# Designing a minibinder for the myosin-Ia TH1 domain

The target is the TH1 domain of mouse unconventional myosin-Ia: KASYPQSVPIPFRGDYIGLQGNPKLQRLKGREEGPVLVADTVKKVNRGNGKTSARILLLTKGHVILTDAKKSQAQIVIGLEDVAGVSVSSLQDGLFSLHLSEMSSAVSKGDILLVSDHVVELLTKMYQAVLDATQRQLSVTVTEKFSVRFKEGSVAVKVIQGPEGGGNRKLICKKKGSNAMEVTV

The starting design is a 68-residue minibinder: MKILDILKSIINKMANNKNPTEEEKKEAKEEMKKAIEEWKKSGGEKKDGITYEEVKEQLYFFEIFILQ

In silico complex, binder last:
């Protein structure tokens, strides 16, 4: 039934990028008070060509902050109140989508498709952070099929296990018609 | 630590249940909550050196990844 580990370490590690001892990385949090709950390097998946680009993800008590790995000034800052839900691959490949609300003028106008090697910790802590900040139970759906809303239209994503189970080093994304994507992991 | 062993046992039993009923899911959640609260009331944080928040992460992991 469950494709994920039956237990998790306590405590979770939190910092996967060497945040503690690197003032430049610490500045990526900005002026928000309180701790960084998760600091991780993730890949952002491009809708059109399936290419990925590296991002630094910080989860705080109030936000998800995505910063370009090479241009630290290029940030997407998402209030936890604006994360409407999460879809996460059931194949333990680390693929997940942040489904963003259109209720705030400051919110990104599309969902964000990401890959993390630490998705269990990230989503567990995000669930707790959303509950603490908004009193709302974040919807997290474990599935091989989900829709990702981009500005140009929604794309149906289907996750497929590759022949060897893949080393998870390269996601192969194939366009399957105008509004569908197959991701082989 | 006994609390982590208790929680792991509950999680493993549900992870091995192919088609849990909604009643079984509810009972497992309440069993975990009860164990955590009894542990906290008995001074578990001081005794074991882990926080109530850290132990509750097991409950949220369970709700997200095991009970779906």
């Amino acid at each position: 039934k469950a494709s994920y580990p039956q237990s998790v370490p306590i405590p979770f590690r939190g910092d996967y990028i060497g945040l503690q001892g690197n003032p430049k990385l610490q500045r990526l949090k900005g002026r928000e008070e309180g701790p960084v709950l998760v600091a991780d390097t993730v890949k952002k998946v491009n809708r059109g060509n399936g290419k990925t680009s590296a991002r630094i993800l910080l989860l705080t008590k109030g936000h998800v902050i995505l910063t370009d790995a090479k241009k630290s000034q290029a940030q997407i800052v998402i209030g936890l109140e604006d994360v409407a839900g999460v879809s996460v691959s059931s194949l333990q490949d680390g693929l997940f989508s942040l489904h963003l609300s259109e209720m705030s003028s400051a919110v990104s106008k599309g969902d964000i498709l990401l890959v993390s090697d630490h998705v269990v910790e990230l989503l567990t802590k995000m669930y707790q952070a959303v509950l603490d900040a908004t009193q709302r139970q974040l919807s997290v759906t474990v599935t091989e099929k989900f829709s990702v809303r981009f500005k140009e239209g929604s794309v149906a994503v289907k996750v497929i296990q590759g022949p060897e189970g893949g080393g998870n080093r390269k996601l192969i994304c194939k366009k399957k018609g105008s509004n569908a994507m197959e991701v082989t992991v | 630590m006994k609390i982590l062993d208790i929680l792991k046992s509950i999680i493993n039993k549900m992870a091995n249940n192919k088609n849990p009923t909604e009643e079984e899911k509810k009972e497992a959640k309440e069993e975990m909550k009860k164990a955590i609260e009894e542990w906290k009331k008995s001074g578990g944080e001081k005794k074991d050196g882990i926080t109530y928040e850290e132990v509750k992460e097991q409950l949220y992991f369970f709700e997200i990844f095991i009970l779906q």

The site combines the target's N-terminal loop (K1 to F12), a helix carrying V120, L123 and Y127, and a strand around V140. The binder's helix 3 supplies most of the interface, laying Y60, F61, I64 and F65 against this largely hydrophobic surface. Helix 1 meets the target's loop, and the binder's last residue, Q68, reaches the strand.

All structures and binding effects here are computed, not measured. Mutations always refer to the binder, and each mutant is made from the running best, initially the starting design.

## N12S + A15N + F65Y

Judged against the running best, N12S + A15N + F65Y has a far looser predicted hold on the target. In the starting binder, N12 and A15 of helix 1 rest against target Q6, while F65 of helix 3 nestles among target Y4, V120, L123 and V142.

The mutant cannot be placed reliably, so its contacts are unknown. Burying a tyrosine hydroxyl in that greasy pocket could be costly, but the helix 1 mutations may share the blame.

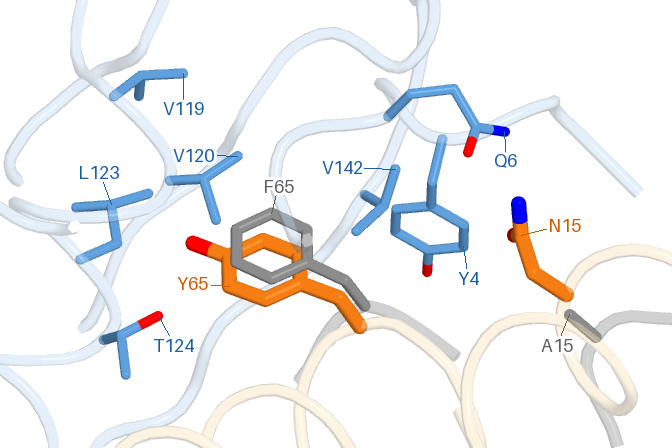
F65Y and A15N, with old side chains in gray, new ones in orange, and target residues including Y4, Q6, V120 and V142 in blue. The close-ups each come from a single predicted structure, whose polar contacts are dashed; a bond that most other predictions lack is treated as absent in the text.

## N17D + Q58S + Y60F

N17D + Q58S + Y60F is expected to weaken binding. On helix 3, the short S58 loses glutamine's hydrogen bond to the target V8 backbone and its contact with target I10. F60 keeps target Y127 but trades Q128 and L131 for L123 and T124 as the whole binder shifts. The backbone of loop residue D17 gains a hydrogen bond to target K1, apparently too little compensation.

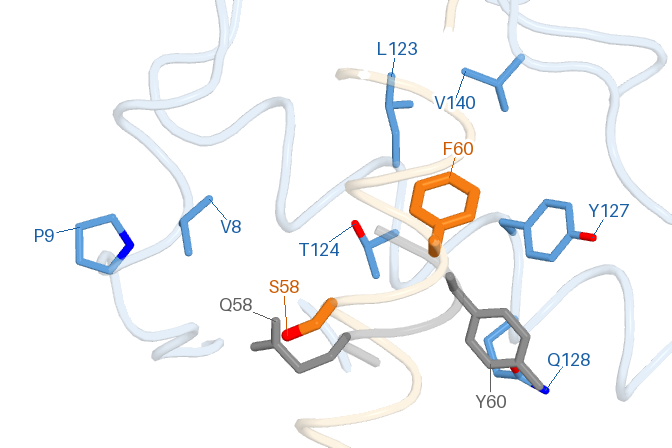
Y60F and Q58S, with target residues including V8, L123, T124 and Y127.

## A15L + Y60Q + Q68W

A15L + Y60Q + Q68W leaves the design a much weaker binder in the prediction. Beforehand, binder A15 touches target Q6, Y60 lies against the target helix, and Q68 hydrogen-bonds to the backbone of target V140 and V142. No dependable binding arrangement emerges for the mutant. Losing an aromatic face at 60 and a hydrogen-bonding amide at 68 plausibly removes two supports at once.

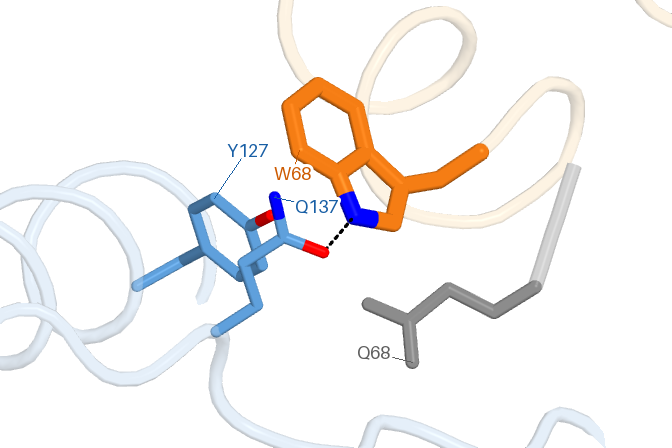
Q68W near target Y127 and Q137, with the old binder laid onto the new pose.

## L4M + N12L + K29L

The modelled grip of L4M + N12L + K29L is firmer than that of the running best. On helix 1, position 12 moves from target Q6 to V8, a natural partner for leucine, and binder K8 and I11 also settle against that valine. M4 gives up leucine's contact with target I10, and position 29 on helix 2 makes no lasting contact either way.

Packing around target V8 may outweigh the hydrogen bonds lost to target Q6 and Y127, though no single mutation can claim the gain. All three are carried forward.

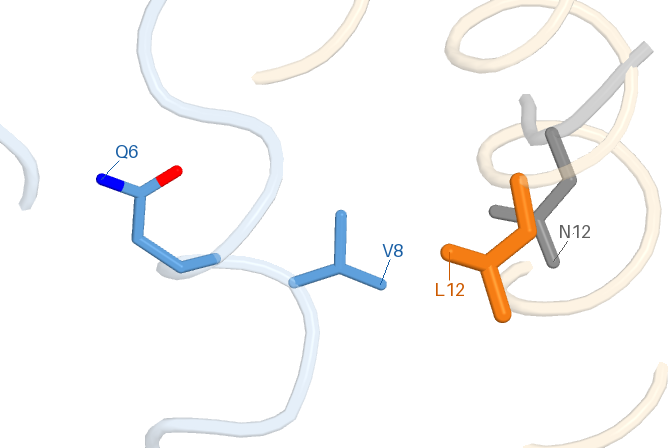
N12L beside target Q6 and V8.

## Q58V + E63K

Q58V + E63K is predicted to weaken binding sharply. In the running best, these helix 3 positions do little at the interface: Q58 no longer holds a stable contact, and E63 only grazes target Y127. The mutant has no trustworthy pose, and those sparse contacts do not explain so large a loss.

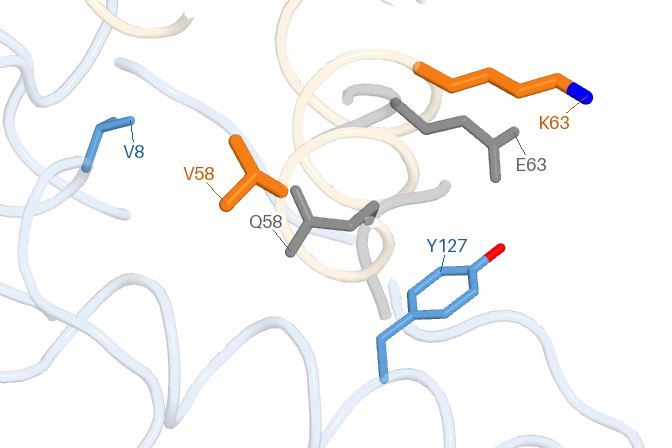
Q58V and E63K, with target V8 and Y127.

## K40E + Q68N

K40E + Q68N makes for a weaker predicted binder. Position 40 on helix 2 stays out of the interface. At the binder's tail, Q68 hydrogen-bonds to the backbone of target V140 and V142 and leans on T141, whereas N68 keeps only the V140 bond. Asparagine has the same amide on a side chain one carbon shorter, which may be too short to span this stretch of strand.

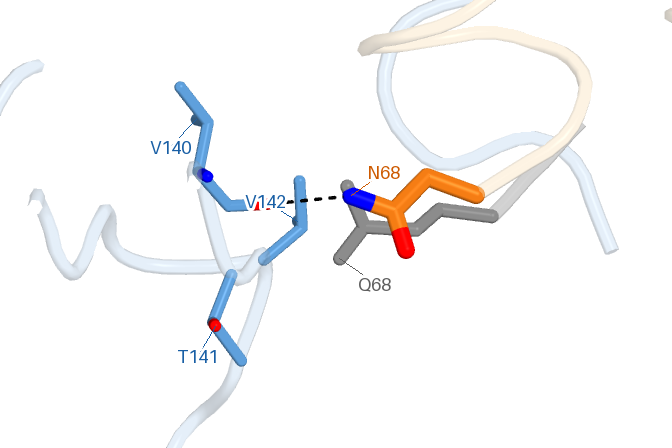
Q68N beside target V140, T141 and V142.

## E54Q + E57D + E63K

Compared with the running best, E54Q + E57D + E63K has a slightly looser computed hold. All three sit on helix 3. D57 keeps glutamate's contact with target F12 and forms a salt bridge with target K125. K63 hydrogen-bonds to target Y127 and Q137, while position 54 remains unengaged.

Elsewhere, binder L12 leaves target V8, Y60 leaves target L131, and F65 loses a backbone hydrogen bond with target S3. Those losses may just outweigh the polar gains.

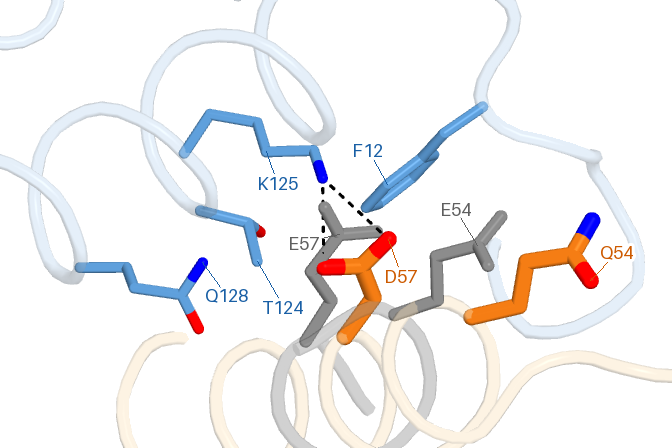
E57D and E54Q, with target F12, T124, K125 and Q128.

## L29K + V55A + Q68N

L29K + V55A + Q68N is expected to reduce binding. Neither position 29 on helix 2 nor 55 on helix 3 engages the target, before or after, although either could affect the binder's own packing. N68 again keeps the bond to target V140 and loses V142, this time adding a backbone hydrogen bond to target K1. Binder L12 also slips from target V8 to Q6, so both strand and loop may be held less well.

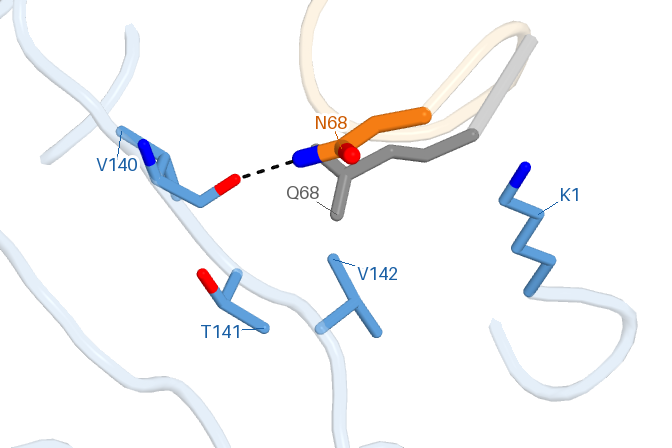
Q68N with target K1, V140, T141 and V142.

## K8R + E57D + F61Y

K8R + E57D + F61Y yields a far weaker binder, as modelled. R8 on helix 1 still lies against target V8, and D57 adds a salt bridge with target K125. On helix 3, F61 originally contacts target S7, V8 and V120. Y61 keeps V120 but turns to hydrogen-bond with the backbone of target P5 and Q6.

Binder I11 and L12 also lose target V8, though M4 and Q58 gain it. The new polar bonds may not repay this rearranged packing.

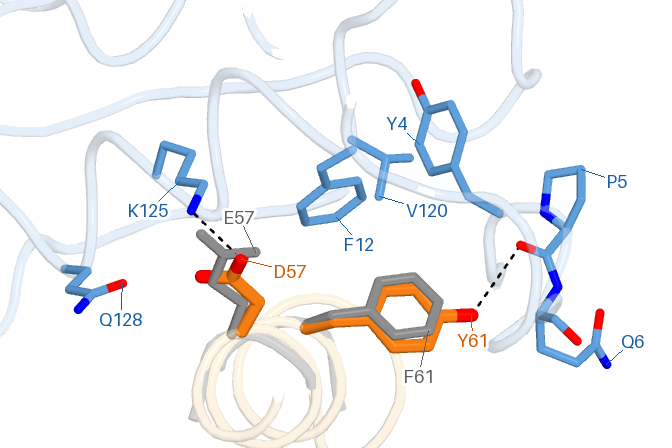
F61Y and E57D, with target residues including P5, Q6, F12, V120 and K125.

## K8G + K18P + F61Y

Set against the running best, K8G + K18P + F61Y is predicted to hold the target more loosely. Here Y61 preserves phenylalanine's packing and hydrogen-bonds to the backbone of target Y4 and V8. In the binder's loop, position 18 goes from brushing target K1 to a backbone hydrogen bond with it.

G8, however, nearly loses target V8. Glycine's tendency to destabilize helices, or the cost of stripping water from the tyrosine hydroxyl, could cancel the added bonds.

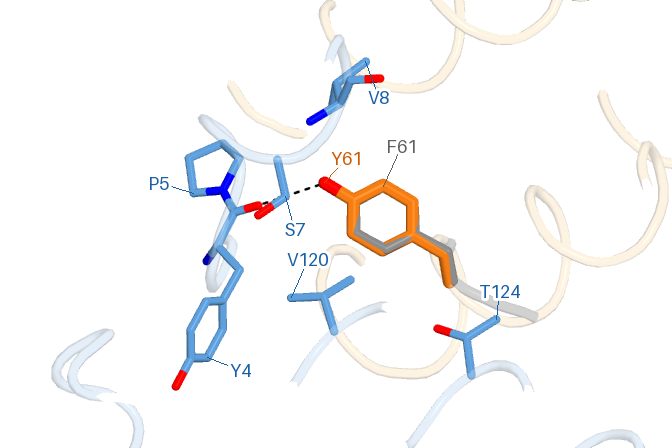
F61Y with target residues including Y4, S7, V8 and V120.

## K8A + E53T + I64F

K8A + E53T + I64F is computed to weaken binding greatly. A8 hardly reaches target V8, and T53 on helix 3 loses a glancing contact with target Q128. F64 meets target Y127 and V140 just as isoleucine does, yet binder L12, Y60 and F65 each lose a contact. One possibility is that the larger ring fits between the target's helix and strand only by unsettling the rest of the interface.

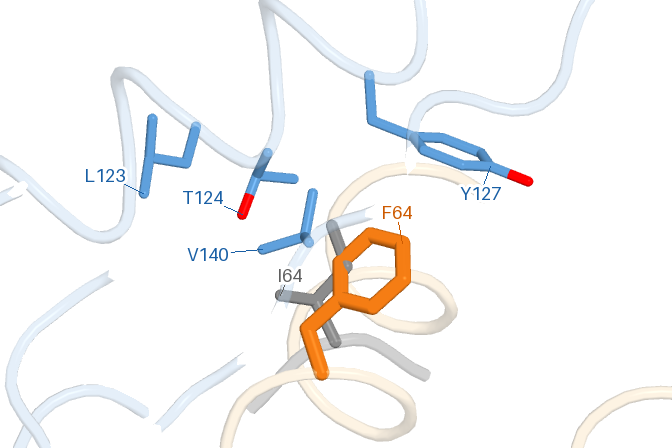
I64F among target L123, T124, Y127 and V140.

## K8Q + L12N

K8Q + L12N leaves a binder that is predicted to be weaker. Both helix 1 positions exchange packing against target V8 for hydrogen bonds to target Q6, and Q8 also bonds to the target S7 backbone. Binder I11 and F61 lose V8 too. This suggests that covering the valine is worth more than polar bonds that must compete with water.

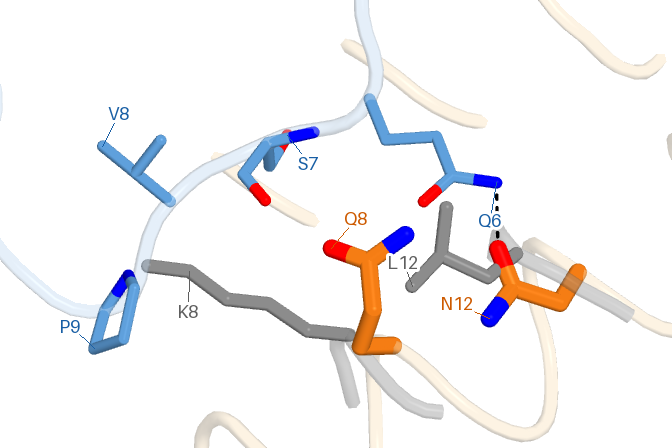
K8Q and L12N beside target Q6, S7, V8 and P9.

## L12T + E54Q + Q68N

The predicted hold of L12T + E54Q + Q68N is about as firm as the running best's. T12 only skims target V8, and position 54 remains idle. N68 leaves the target strand and instead hydrogen-bonds to target S3 and the K1 backbone. Meanwhile, binder A15 gains target P5, and binder E53 and K56 gain target Q128. These contacts may offset the losses, but the running best stays unchanged.

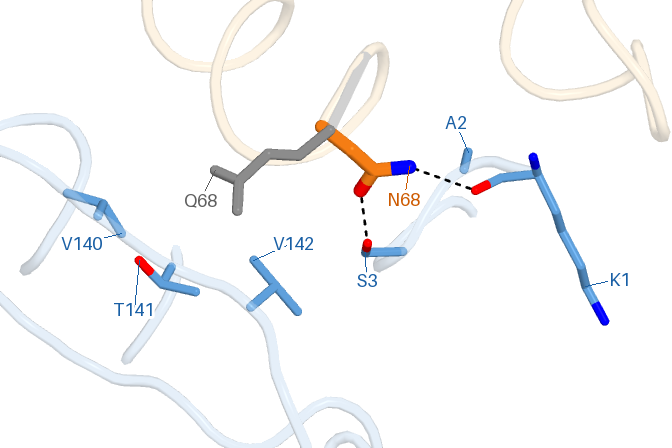
Q68N with target K1 to S3 and V140 to V142.

## K18P + E54Q + E63K

K18P + E54Q + E63K is expected to improve binding. Where E63 merely grazes target Y127, the longer K63 hydrogen-bonds to both Y127 and Q137. Binder Q68 also gains packing against target V142. P18 makes only the faint contact with target K1 that lysine did, and Q54 has no stable partner.

Lysine's reach is an appealing explanation, but E63K also appears in two earlier mutants that lose ground. Context evidently matters, perhaps including a loop stiffened by proline. All three mutations join the running best.

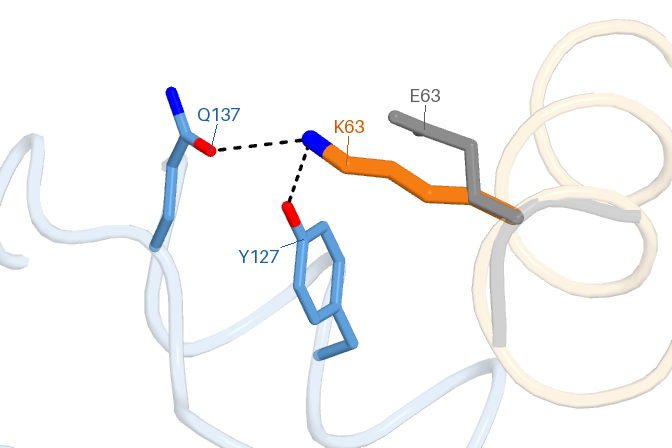
E63K beside target Y127 and Q137.

## K8R + Q68N

K8R + Q68N gives a much weaker predicted binder. Position 8 only brushes the target loop, as lysine or as arginine. N68 retains the hydrogen bond to target V140 but lets go of T141 and V142, and binder K63 loses its bonds to target Y127 and Q137. The shorter side chain may loosen this whole end of the binder, although a role for R8 cannot be excluded.

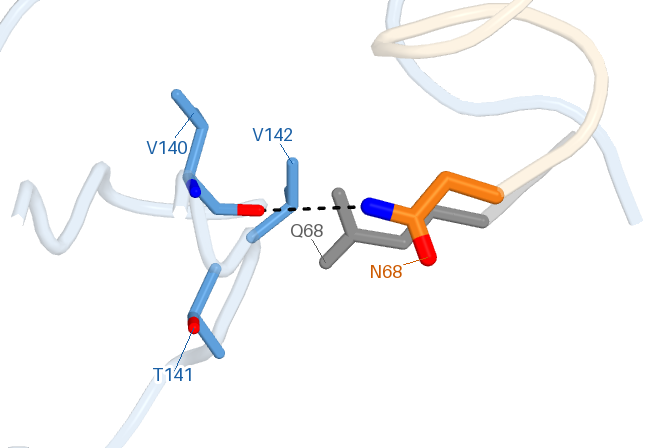
Q68N alongside target V140, T141 and V142.

## E57D + I64L + Q68N

Next to the running best, E57D + I64L + Q68N has a far looser modelled grip. D57 keeps target F12 and adds a hydrogen bond to target Q128. L64 keeps target Y127 and V140 and adds T124. Against those gains, N68 holds the target strand only at V140, and binder I11 and L12 come away from target V8. Poorer attachment on both sides of the site could explain the drop, as could leucine's different branching.

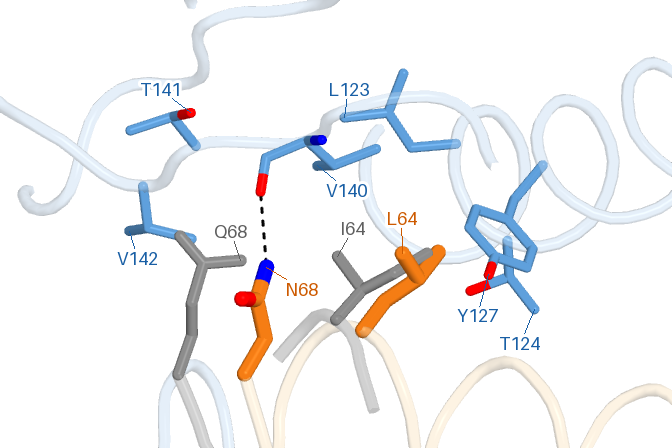
I64L and Q68N, with target residues including T124, Y127, V140 and V142.

## P18D + Y60Q + F65L

P18D + Y60Q + F65L is predicted to weaken binding severely. Of the target pocket formed by Y4, V120, L123 and V142, L65 reaches only V120, and the backbone bond with target S3 disappears. Q60 touches target T124 and hydrogen-bonds to Q128, but abandons Y127 and L131. Loop residue D18 bonds to the target K1 backbone, and the binder shifts position. The two aromatic rings likely provide broad packing that their smaller replacements cannot match.

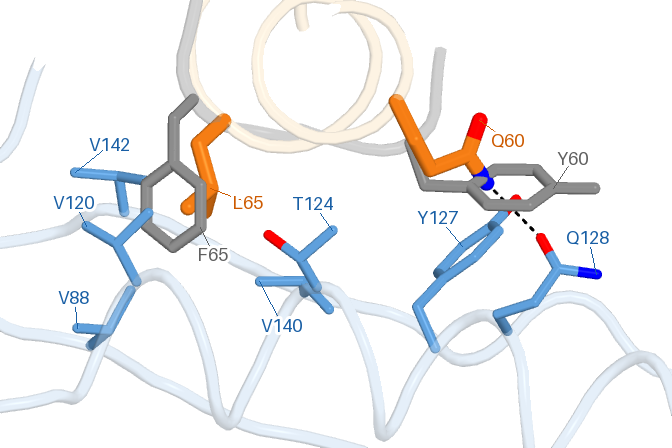
F65L and Y60Q, with target residues including V120, T124, Y127, Q128 and V142.

## E57D + Q58V

E57D + Q58V makes the design a stronger predicted binder. D57 stays against target F12 while adding a salt bridge with target K125 and a hydrogen bond to Q128. Binder E53 pairs with K125 as well. V58 replaces an unengaged glutamine and fits against target V8 and I10, even as binder I11 and L12 release V8.

The chemistry looks complementary, with acids facing a lysine and valine facing nonpolar side chains. Yet both mutations appear in earlier setbacks, so the benefit may depend on their pairing or the surrounding sequence. Both are carried forward.

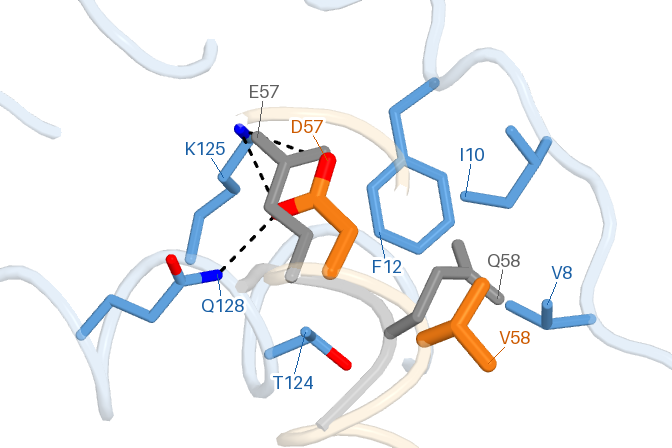
E57D and Q58V, with target residues including V8, I10, F12, K125 and Q128.

## M4F + K8R + F61Y

Judged against the running best, M4F + K8R + F61Y is predicted to hold the target about equally well. On helix 1, F4 keeps target I10 and adds V8, which R8 also reaches where lysine did not. Y61 retains target V120, swaps V8 for P9 and hydrogen-bonds to the P5 backbone, while binder Y60 loses target L131. The exchanges appear to balance, and the mutations are not kept.

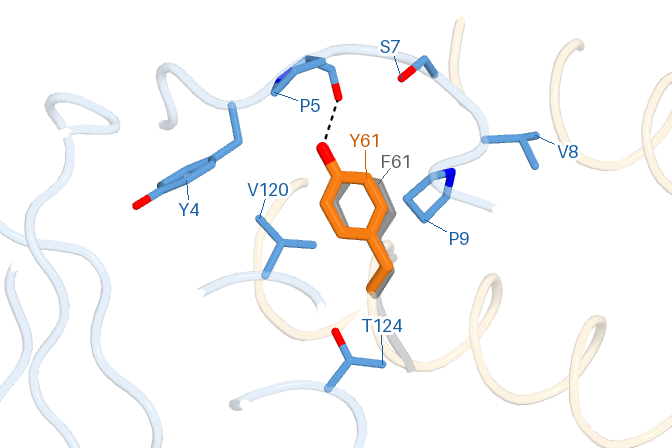
F61Y with target residues including P5, V8, P9 and V120.

## The overall best design

The best design is the E57D + Q58V mutant: MKIMDILKSIILKMANNPNPTEEEKKEALEEMKKAIEEWKKSGGEKKDGITYEQVKDVLYFFKIFILQ

In full, it carries L4M + N12L + K18P + K29L + E54Q + E57D + Q58V + E63K. It is predicted to bind far better than the starting design, with a confidently modelled interface.

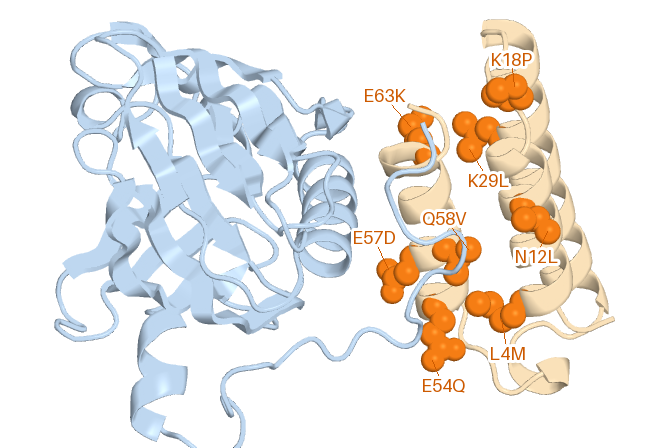
The final complex, with the target in pale blue, the binder in pale orange, and side chains that differ from the start as orange spheres.

## What this target wants from a binder

The predictions favor a hydrophobic face on helix 3: Y60 against target Y127 and L131, F61 against target V8 and V120, I64 against target Y127 and V140, and F65 in the target's Y4, V120, L123 and V142 pocket. A small nonpolar residue at 58 can extend that face to target V8 and I10.

Around it, they favor acids at binder 53 and 57 for target K125, lysine at 63 for target Y127 and Q137, and glutamine at 68 to reach the target strand. Because the mutations come in groups, these preferences are inferences, and those at 57, 58 and 63 depend on context.

The predictions argue against removing the rings at 60 and 65, adding a hydroxyl at 65, reshaping I64, or trading packing around target V8 for polar bonds. Tyrosine at 61 and asparagine at 68 appear only in mutants that break even at best. Extra hydrogen bonds seem most useful when the hydrophobic face stays seated.